Designing a nanobody against ClpS

How can a binder satisfy greasy side chains, acidic groups and exposed backbone within one small patch? That is the problem at this site on the ATP-dependent Clp protease adapter protein ClpS, from Pseudomonadota, where helices meet a polar loop.

The target sequence: MTKQNIISIDGEKQIDTVKKKVEPPPMYKVMLNNDDYTPMEFVIEVLVTYFNINPEKANQLMLTVHTQGRAVCGIFTAEIAETKVMQVNQHSRKYQHPLMCTMEPAQ

The starting nanobody: EVQLVESGGGVVQPGGSLRLSCAASGFNLRYARMYWYRQAAGIERELIAAIDVLGEKAYVDSVKGRFTISRDNSENTMYLQMNSLRAEDTGLYYCARNSGMRRRLIVPQSEMDSWGQGTLVTVSS

Folding the sequences together gives this model.
């Protein structure tokens, strides 16, 4: 974001633009959480479909959810993170799986 | 369609060996916990060996040191190498799958989501 200054003419004032510091938007981690019943291949499908993760990395993330209880699937702005959470949870319930997608602020 | 097909059963002398195979189709074996059960005449199926997605293995005490569970993900096939066979090893051998994200390897039999038809092992004394 840049603003120009233009100078008026009759010995006129020059107005300097005040540059505002633009902070990056707040970011959120989107996570999958383990449960006992969701099939492992369903978790891989979710990672590929909704997070655009290649199948080999999706397998690694699925195993992280399995062994560590949860994993970060991506980091997004609030609106995108909310959309991912909603899409994944709706997809999971459509196929009757308890898989839970959540979001939290990235630090 | 998920299918599990056992093979390799047969008649063998005590002290002999057999290798059982469980060919899987309709899913990727690497993403499921896999199990061998055995059923002798007149009793319930018993779990004898298990392998998880990380390659950790478990065995019932009566087969430890004699049986080895393994899998070949490229062939989508699980194996049970049975050595030093005894008459009490006679029975119908089943493979089974649990595909859920449960962290425990040993789960109730009722949680198996697929079963094979079984292959018969007879150890004649």
């Amino acid at each position: 974001m840049t603003k120009q200054n233009i100078i008026s003419i009759d010995g006129e004032k020059q107005i300097d633009t005040v540059k505002k510091k633009v902070e990056p938007p707040p970011m959120y981690k989107v996570m999958l959480n383990n449960d006992d019943y969701t099939p492992m291949e369903f978790v891989i499908e979710v990672l590929v479909t909704y997070f655009n993760i290649n199948p080999e990395k999706a397998n690694q993330l699925m195993l992280t959810v399995h062994t560590q209880g949860r994993a970060v699937c991506g980091i997004f702005t609030a609106e995108i993170a909310e959309t991912k959470v909603m899409q994944v949870n709706q997809h999971s319930r459509k196929y009757q799986h308890p898989l839970m997608c959540t979001m939290e602020p990235a630090q | 369609e998920v299918q599990l097909v056992e093979s390799g059963g047969g008649v063998v002398q005590p002290g002999g060996s057999l290798r059982l195979s469980c060919a899987a189709s309709g899913f990727n074996l690497r993403y499921a916990r896999m199990y061998w059960y055995r059923q002798a005449a007149g009793i319930e199926r018993e779990l004898i060996a298990a392998i998880d997605v990380l390659g950790e293995k478990a065995y019932v005490d009566s087969v430890k040191g004699r049986f080895t569970i393994s899998r070949d993900n490229s062939e989508n096939t699980m194996y049970l190498q049975m050595n030093s066979l005894r008459a009490e090893d006679t029975g119908l051998y089943y493979c089974a799958r649990n595909s859920g994200m449960r962290r425990r390897l040993i789960v109730p039999q009722s949680e198996m989501d697929s079963w094979g038809q079984g292959t018969l092992v007879t150890v004649s004394s």

All structures and binding outcomes here are computed, not measured, and may be mistaken. Residues are numbered sequentially along each chain, and CDR1, CDR2 and CDR3 are the nanobody's binding loops. Each candidate is made from, and compared with, the best nanobody so far, called the working design.

1. Problem: What does N28Q, a longer amide in CDR1, do? Solution: It comes out about level in the prediction and is not kept. Both residues hydrogen-bond to the target's E41 through their backbone, which may be why side-chain length makes little difference.

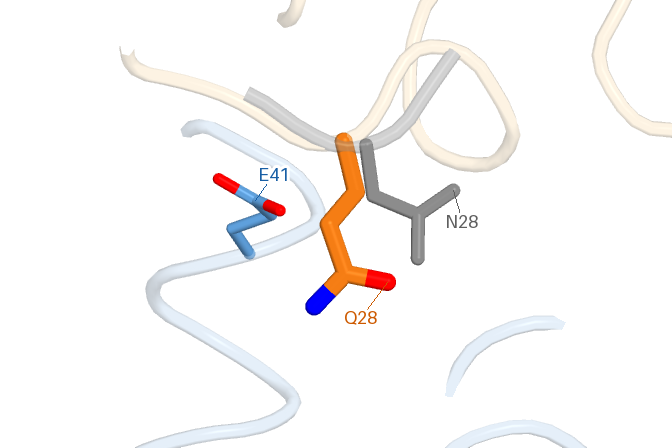
N28Q beside target E41, with the old side chain gray, the new one orange and the target blue. In every panel, a dashed line is a polar contact in that particular model; some don't hold up in repeat predictions, and the text doesn't count them.

2. Problem: How do Y31S and R33M fare together in CDR1? Solution: The candidate comes out behind in the prediction and is dropped. Y31 rests against the target's E41, I44, N59 and M62, while R33 grazes its M40 and H66. The edited nanobody cannot be placed reliably. Losing the aromatic ring is a plausible cause, but the two edits are not separated.

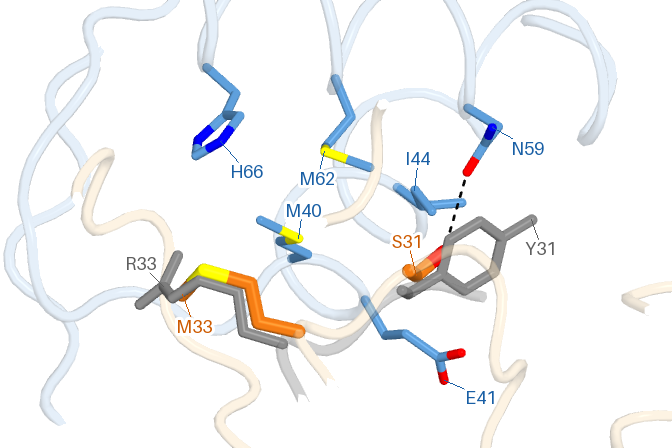
Y31S and R33M with target M40, E41, I44, N59, M62 and H66.

3. Problem: What happens with L54Q in CDR2? Solution: In the prediction it comes out behind, so leucine stays. L54 lies against the target's L63, whereas the glutamine version has no dependable placement. A flexible, polar amide is probably a poor partner for that greasy side chain.

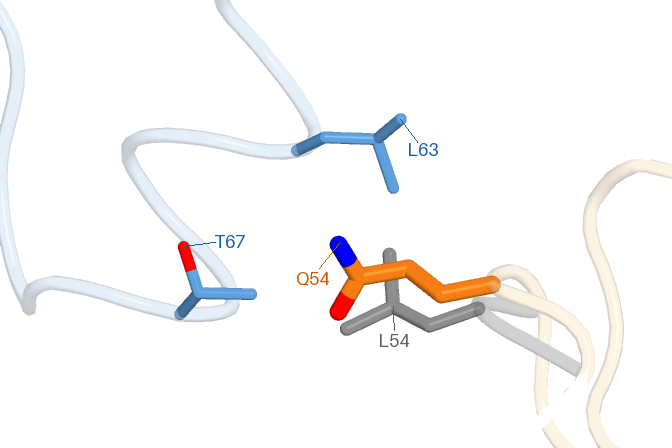
L54Q near target L63 and T67.

4. Problem: What about R33M in CDR1 with P108S in CDR3? Solution: This pair comes out behind in the prediction, and neither edit is kept. R33 only brushes the target's M40 and H66, and P108 has no lasting contact. The new complex is too uncertain to read, and the old contacts do not explain the loss.

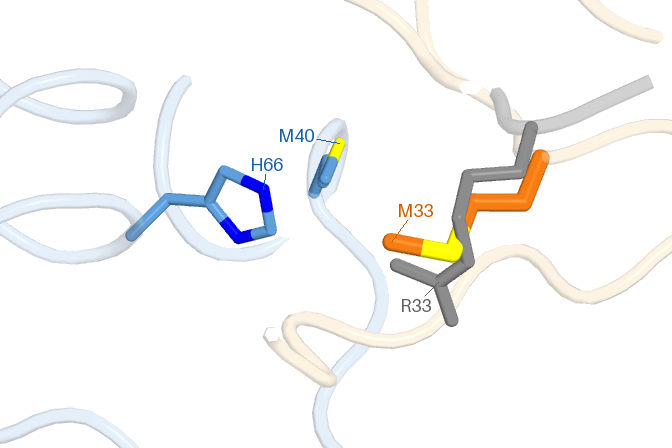
R33M near target M40 and H66.

5. Problem: Does R30K, exchanging positive side chains in CDR1, change anything? Solution: The prediction is roughly a tie, and arginine remains. R30 skims the target's N59, and lysine finds no consistent partner, suggesting that this marginal contact contributes little.

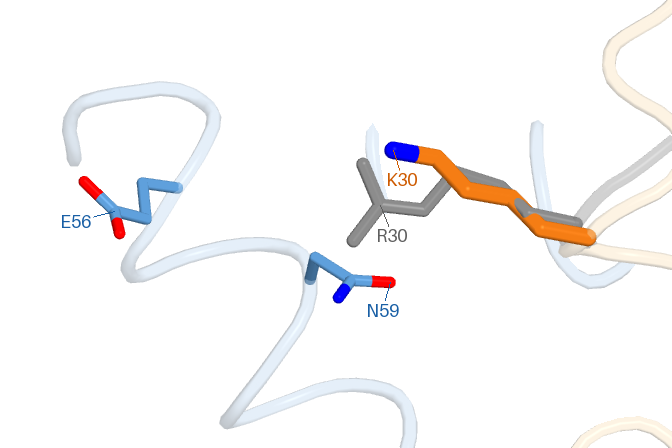
R30K near the target's E56 and N59.

6. Problem: What follows when G100S adds a small side chain to CDR3? Solution: It comes out ahead in the prediction and joins the working design. Glycine only grazes the target from D36 to M40. Serine hydrogen-bonds to the backbone of target D36 and nestles against Y37. The binder's M101 and R102 lose their backbone bonds to D36, and R102 its bond to Y37, but serine's fit along this polar loop apparently outweighs that cost.

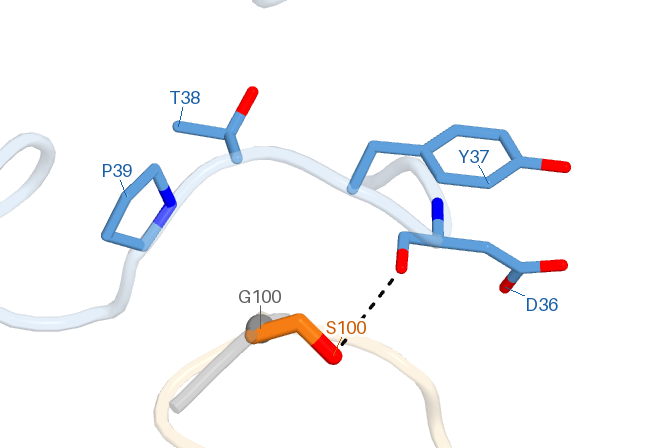
G100S alongside target D36, Y37, T38 and P39.

7. Problem: How does Y31W in CDR1 combine with K57T in CDR2? Solution: Together they come out ahead in the prediction, and both are carried forward. Tryptophan retains tyrosine's packing against the target's E41 and I44, while packing against N59 and M62 gives way to a hydrogen bond with N59. Binder position 57 has no stable contact before or after. The larger ring is the likelier contributor, though this candidate cannot establish that.

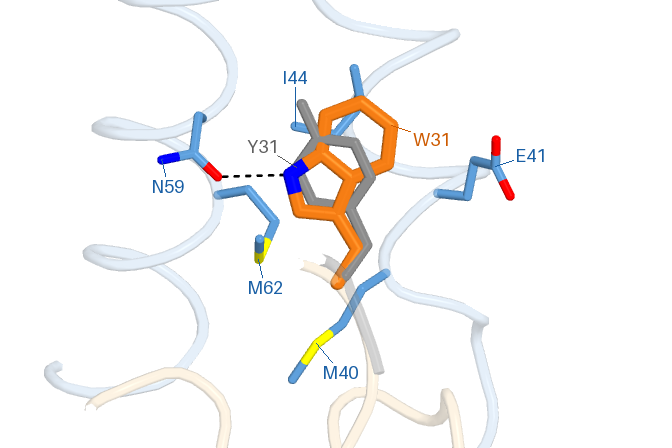
Y31W among target M40, E41, I44, N59 and M62.

8. Problem: What does shortening a CDR1 side chain with R33S do? Solution: The candidate finishes about even in the prediction, leaving the working design unchanged. Arginine's light touch on the target's M40 and H66 disappears, and the binder's R103 settles against H66. The long, charged side chain seems dispensable here.

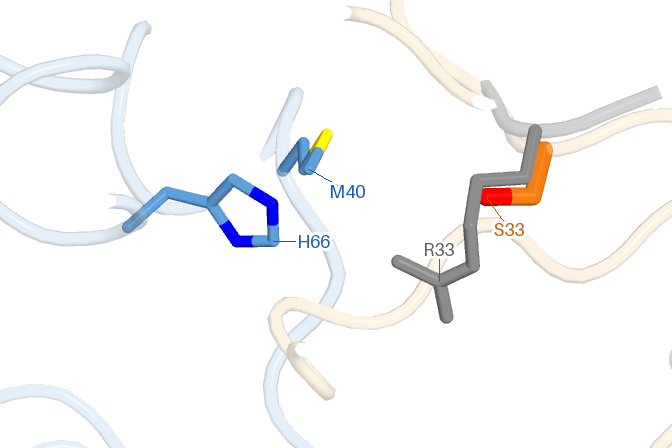
R33S near target M40 and H66.

9. Problem: How does CDR2 respond to L54P? Solution: It comes out far behind in the prediction and is discarded. Leucine now lies against the target's L63 and T67, but proline holds neither. The binder's W31 also shifts from target E41 and I44 toward N59 and L63, and its V53 leaves L63. Proline restricts the backbone, so it may distort the loop and disturb neighboring contacts.

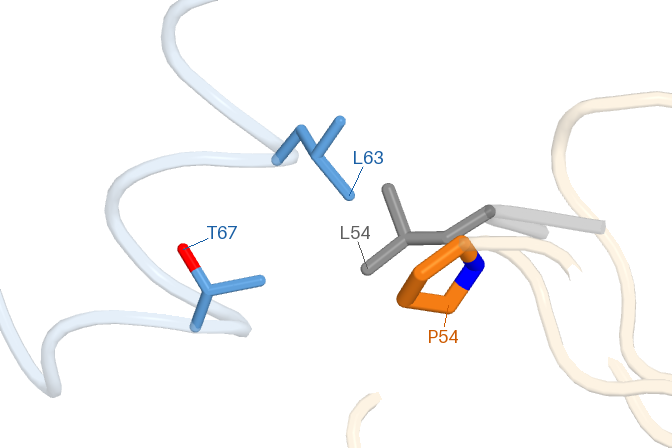
L54P near target L63 and T67.

10. Problem: What is the effect of M101S in CDR3? Solution: Serine comes out far behind in the prediction, so methionine stays. M101 sits among the target's N34, T38, M40, V43, M62, V65 and H66, with its backbone hydrogen-bonded to N34, T38 and H66. With serine, no trustworthy arrangement emerges. A short, polar side chain would presumably leave this largely hydrophobic pocket empty.

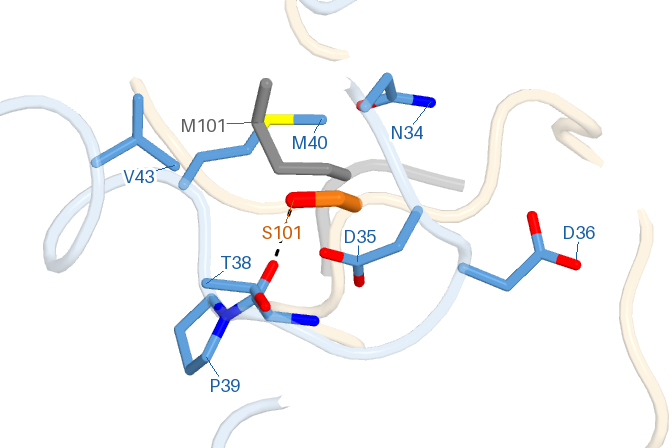
M101S with target N34, D35, D36, T38, P39, M40 and V43.

11. Problem: Does E56D, a shorter acid in CDR2, make a difference? Solution: The edit comes out ahead in the prediction and is adopted. Neither acid touches the target consistently. Elsewhere, the binder's W31 trades its hydrogen bond to target N59 for packing against N59 and L63, its R103 meets target H66, and its V53 leaves L63. The benefit may be indirect, and the contacts do not reveal its cause.

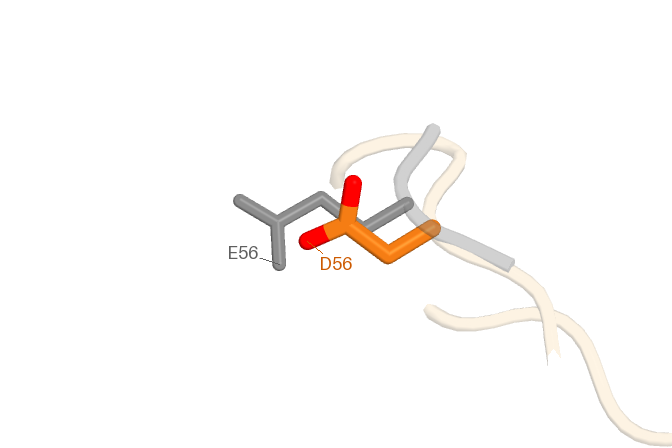
E56D on the binder, with no target residue close enough to draw.

12. Problem: What happens when M101H puts a ring in CDR3? Solution: By a wide margin, it comes out behind in the prediction and is dropped. Methionine occupies the pocket lined by the target's M40, V43, M62 and V65, while the histidine version cannot be positioned with confidence. Taken with serine, this suggests that the pocket needs a flexible, nonpolar chain as well as bulk.

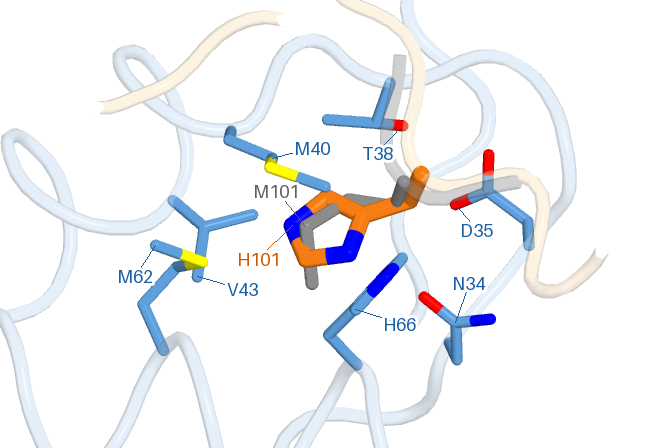
M101H with target N34, D35, T38, M40, V43, M62 and H66.

13. Problem: How does S100K, a long, positive side chain in CDR3, compare? Solution: Lysine comes out behind in the prediction, and serine is retained. Lysine lies along the target's Y37 and P39 but lacks serine's bond to the D36 backbone. Among other shifts, the binder's N28 loses its bond to target E41. Glycine also lacks the D36 bond, which supports a role for the small hydroxyl.

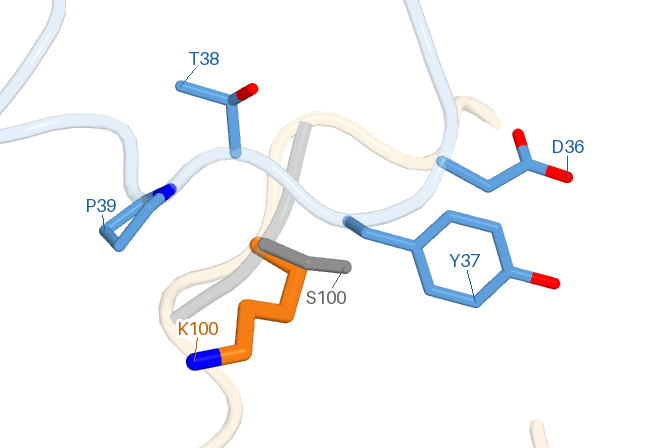
S100K alongside target D36, Y37, T38 and P39.

14. Problem: What comes of N28H in CDR1 plus V53Y in CDR2? Solution: In the prediction the pair comes out far behind, so both are set aside. Beforehand, N28 bonds through its backbone to the target's E41, and V53 leans on the target's M40. Afterward, the binding geometry is unresolved. Tyrosine may crowd a space that fits valine, but either edit could be responsible.

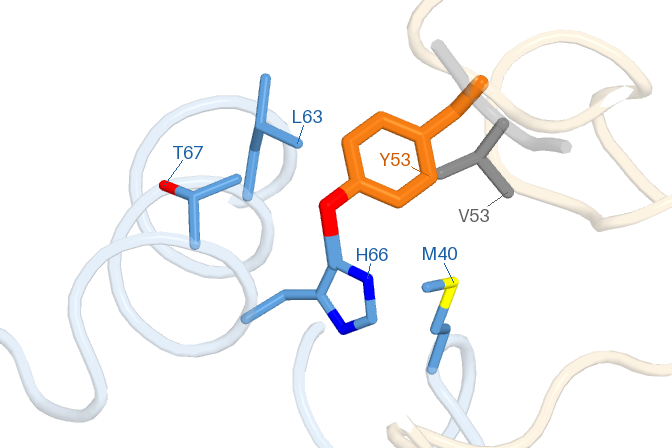
V53Y near target M40, L63, H66 and T67.

15. Problem: What does W31Y, restoring the original CDR1 residue, do? Solution: The reversal comes out behind in the prediction, so tryptophan stays. Both rings cover the target's E41, I44, N59 and M62, but only tryptophan reaches L63, which the binder's V53 and L54 take up in its absence. This candidate isolates position 31 and suggests that the broader ring suits the helical surface better.

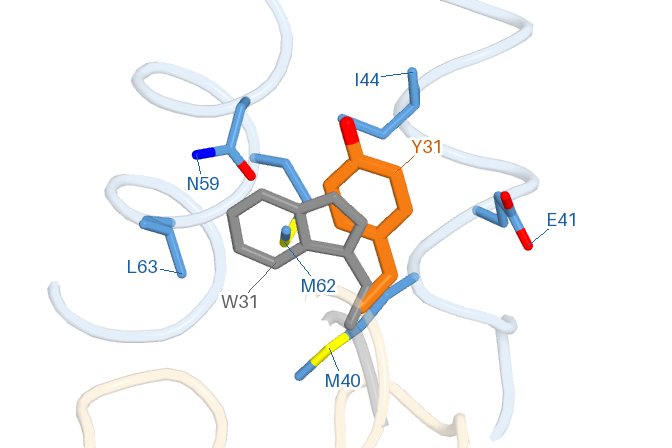
W31Y among target M40, E41, I44, N59, M62 and L63.

16. Problem: How does L54Y in CDR2 fare? Solution: It comes out far ahead in the prediction and becomes the working design. Leucine at this stage only brushes the target's L63 and T67. Tyrosine presses against L63, H66 and T67 and hydrogen-bonds to H66, while the backbone of the binder's R102 gains a bond to H66 too. The ring probably supplies a broad packing surface that leucine, glutamine and proline lack, with a hydroxyl suited to the polar neighbors.

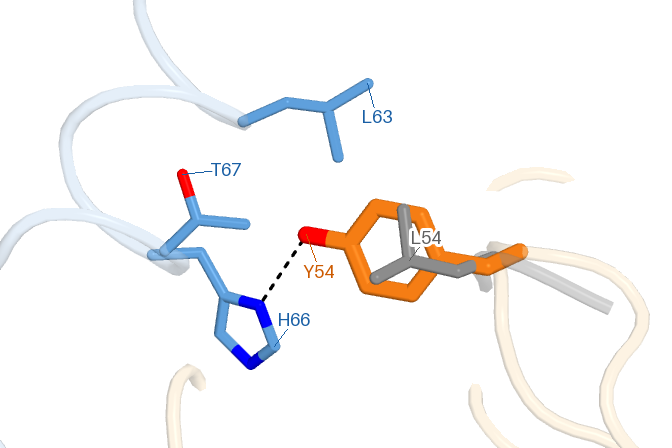
L54Y beside target L63, H66 and T67.

The best design overall carries Y31W, L54Y, E56D, K57T and G100S. It comes out far ahead of the starting nanobody in the prediction, with a confidently modelled interface.

Its sequence: EVQLVESGGGVVQPGGSLRLSCAASGFNLRWARMYWYRQAAGIERELIAAIDVYGDTAYVDSVKGRFTISRDNSENTMYLQMNSLRAEDTGLYYCARNSSMRRRLIVPQSEMDSWGQGTLVTVSS

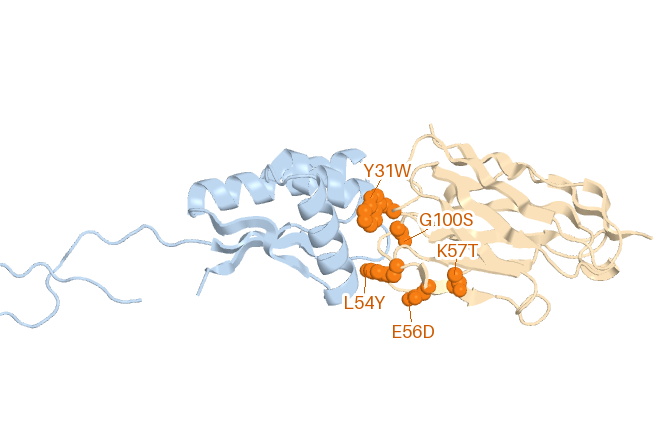
The final complex, with the target pale blue, the binder pale orange and side chains that differ from the start as orange spheres.

What does ClpS want from a binder? The predictions favor a flexible, hydrophobic methionine at binder position 101, filling the pocket around the target's M40, V43, M62 and V65. Beside it, they favor a small hydrogen-bonding serine at 100. The surrounding CDR3 residues add polar links: S99 pairs with the backbone of target M40, R102 forms a salt bridge with target D36, and R103 bonds to the backbone of target H66 and T67.

On the helices, the predictions favor aromatics, with tryptophan at binder position 31 and tyrosine at 54, supported by V53 against target M40 and the N28 backbone against target E41. Aspartate is preferred at binder position 56 for unclear reasons, while 28, 30 and 33 tolerate the single edits tried. The predictions argue against serine or histidine at 101, lysine at 100, proline or glutamine at 54, and the pairs Y31S with R33M, R33M with P108S, and N28H with V53Y.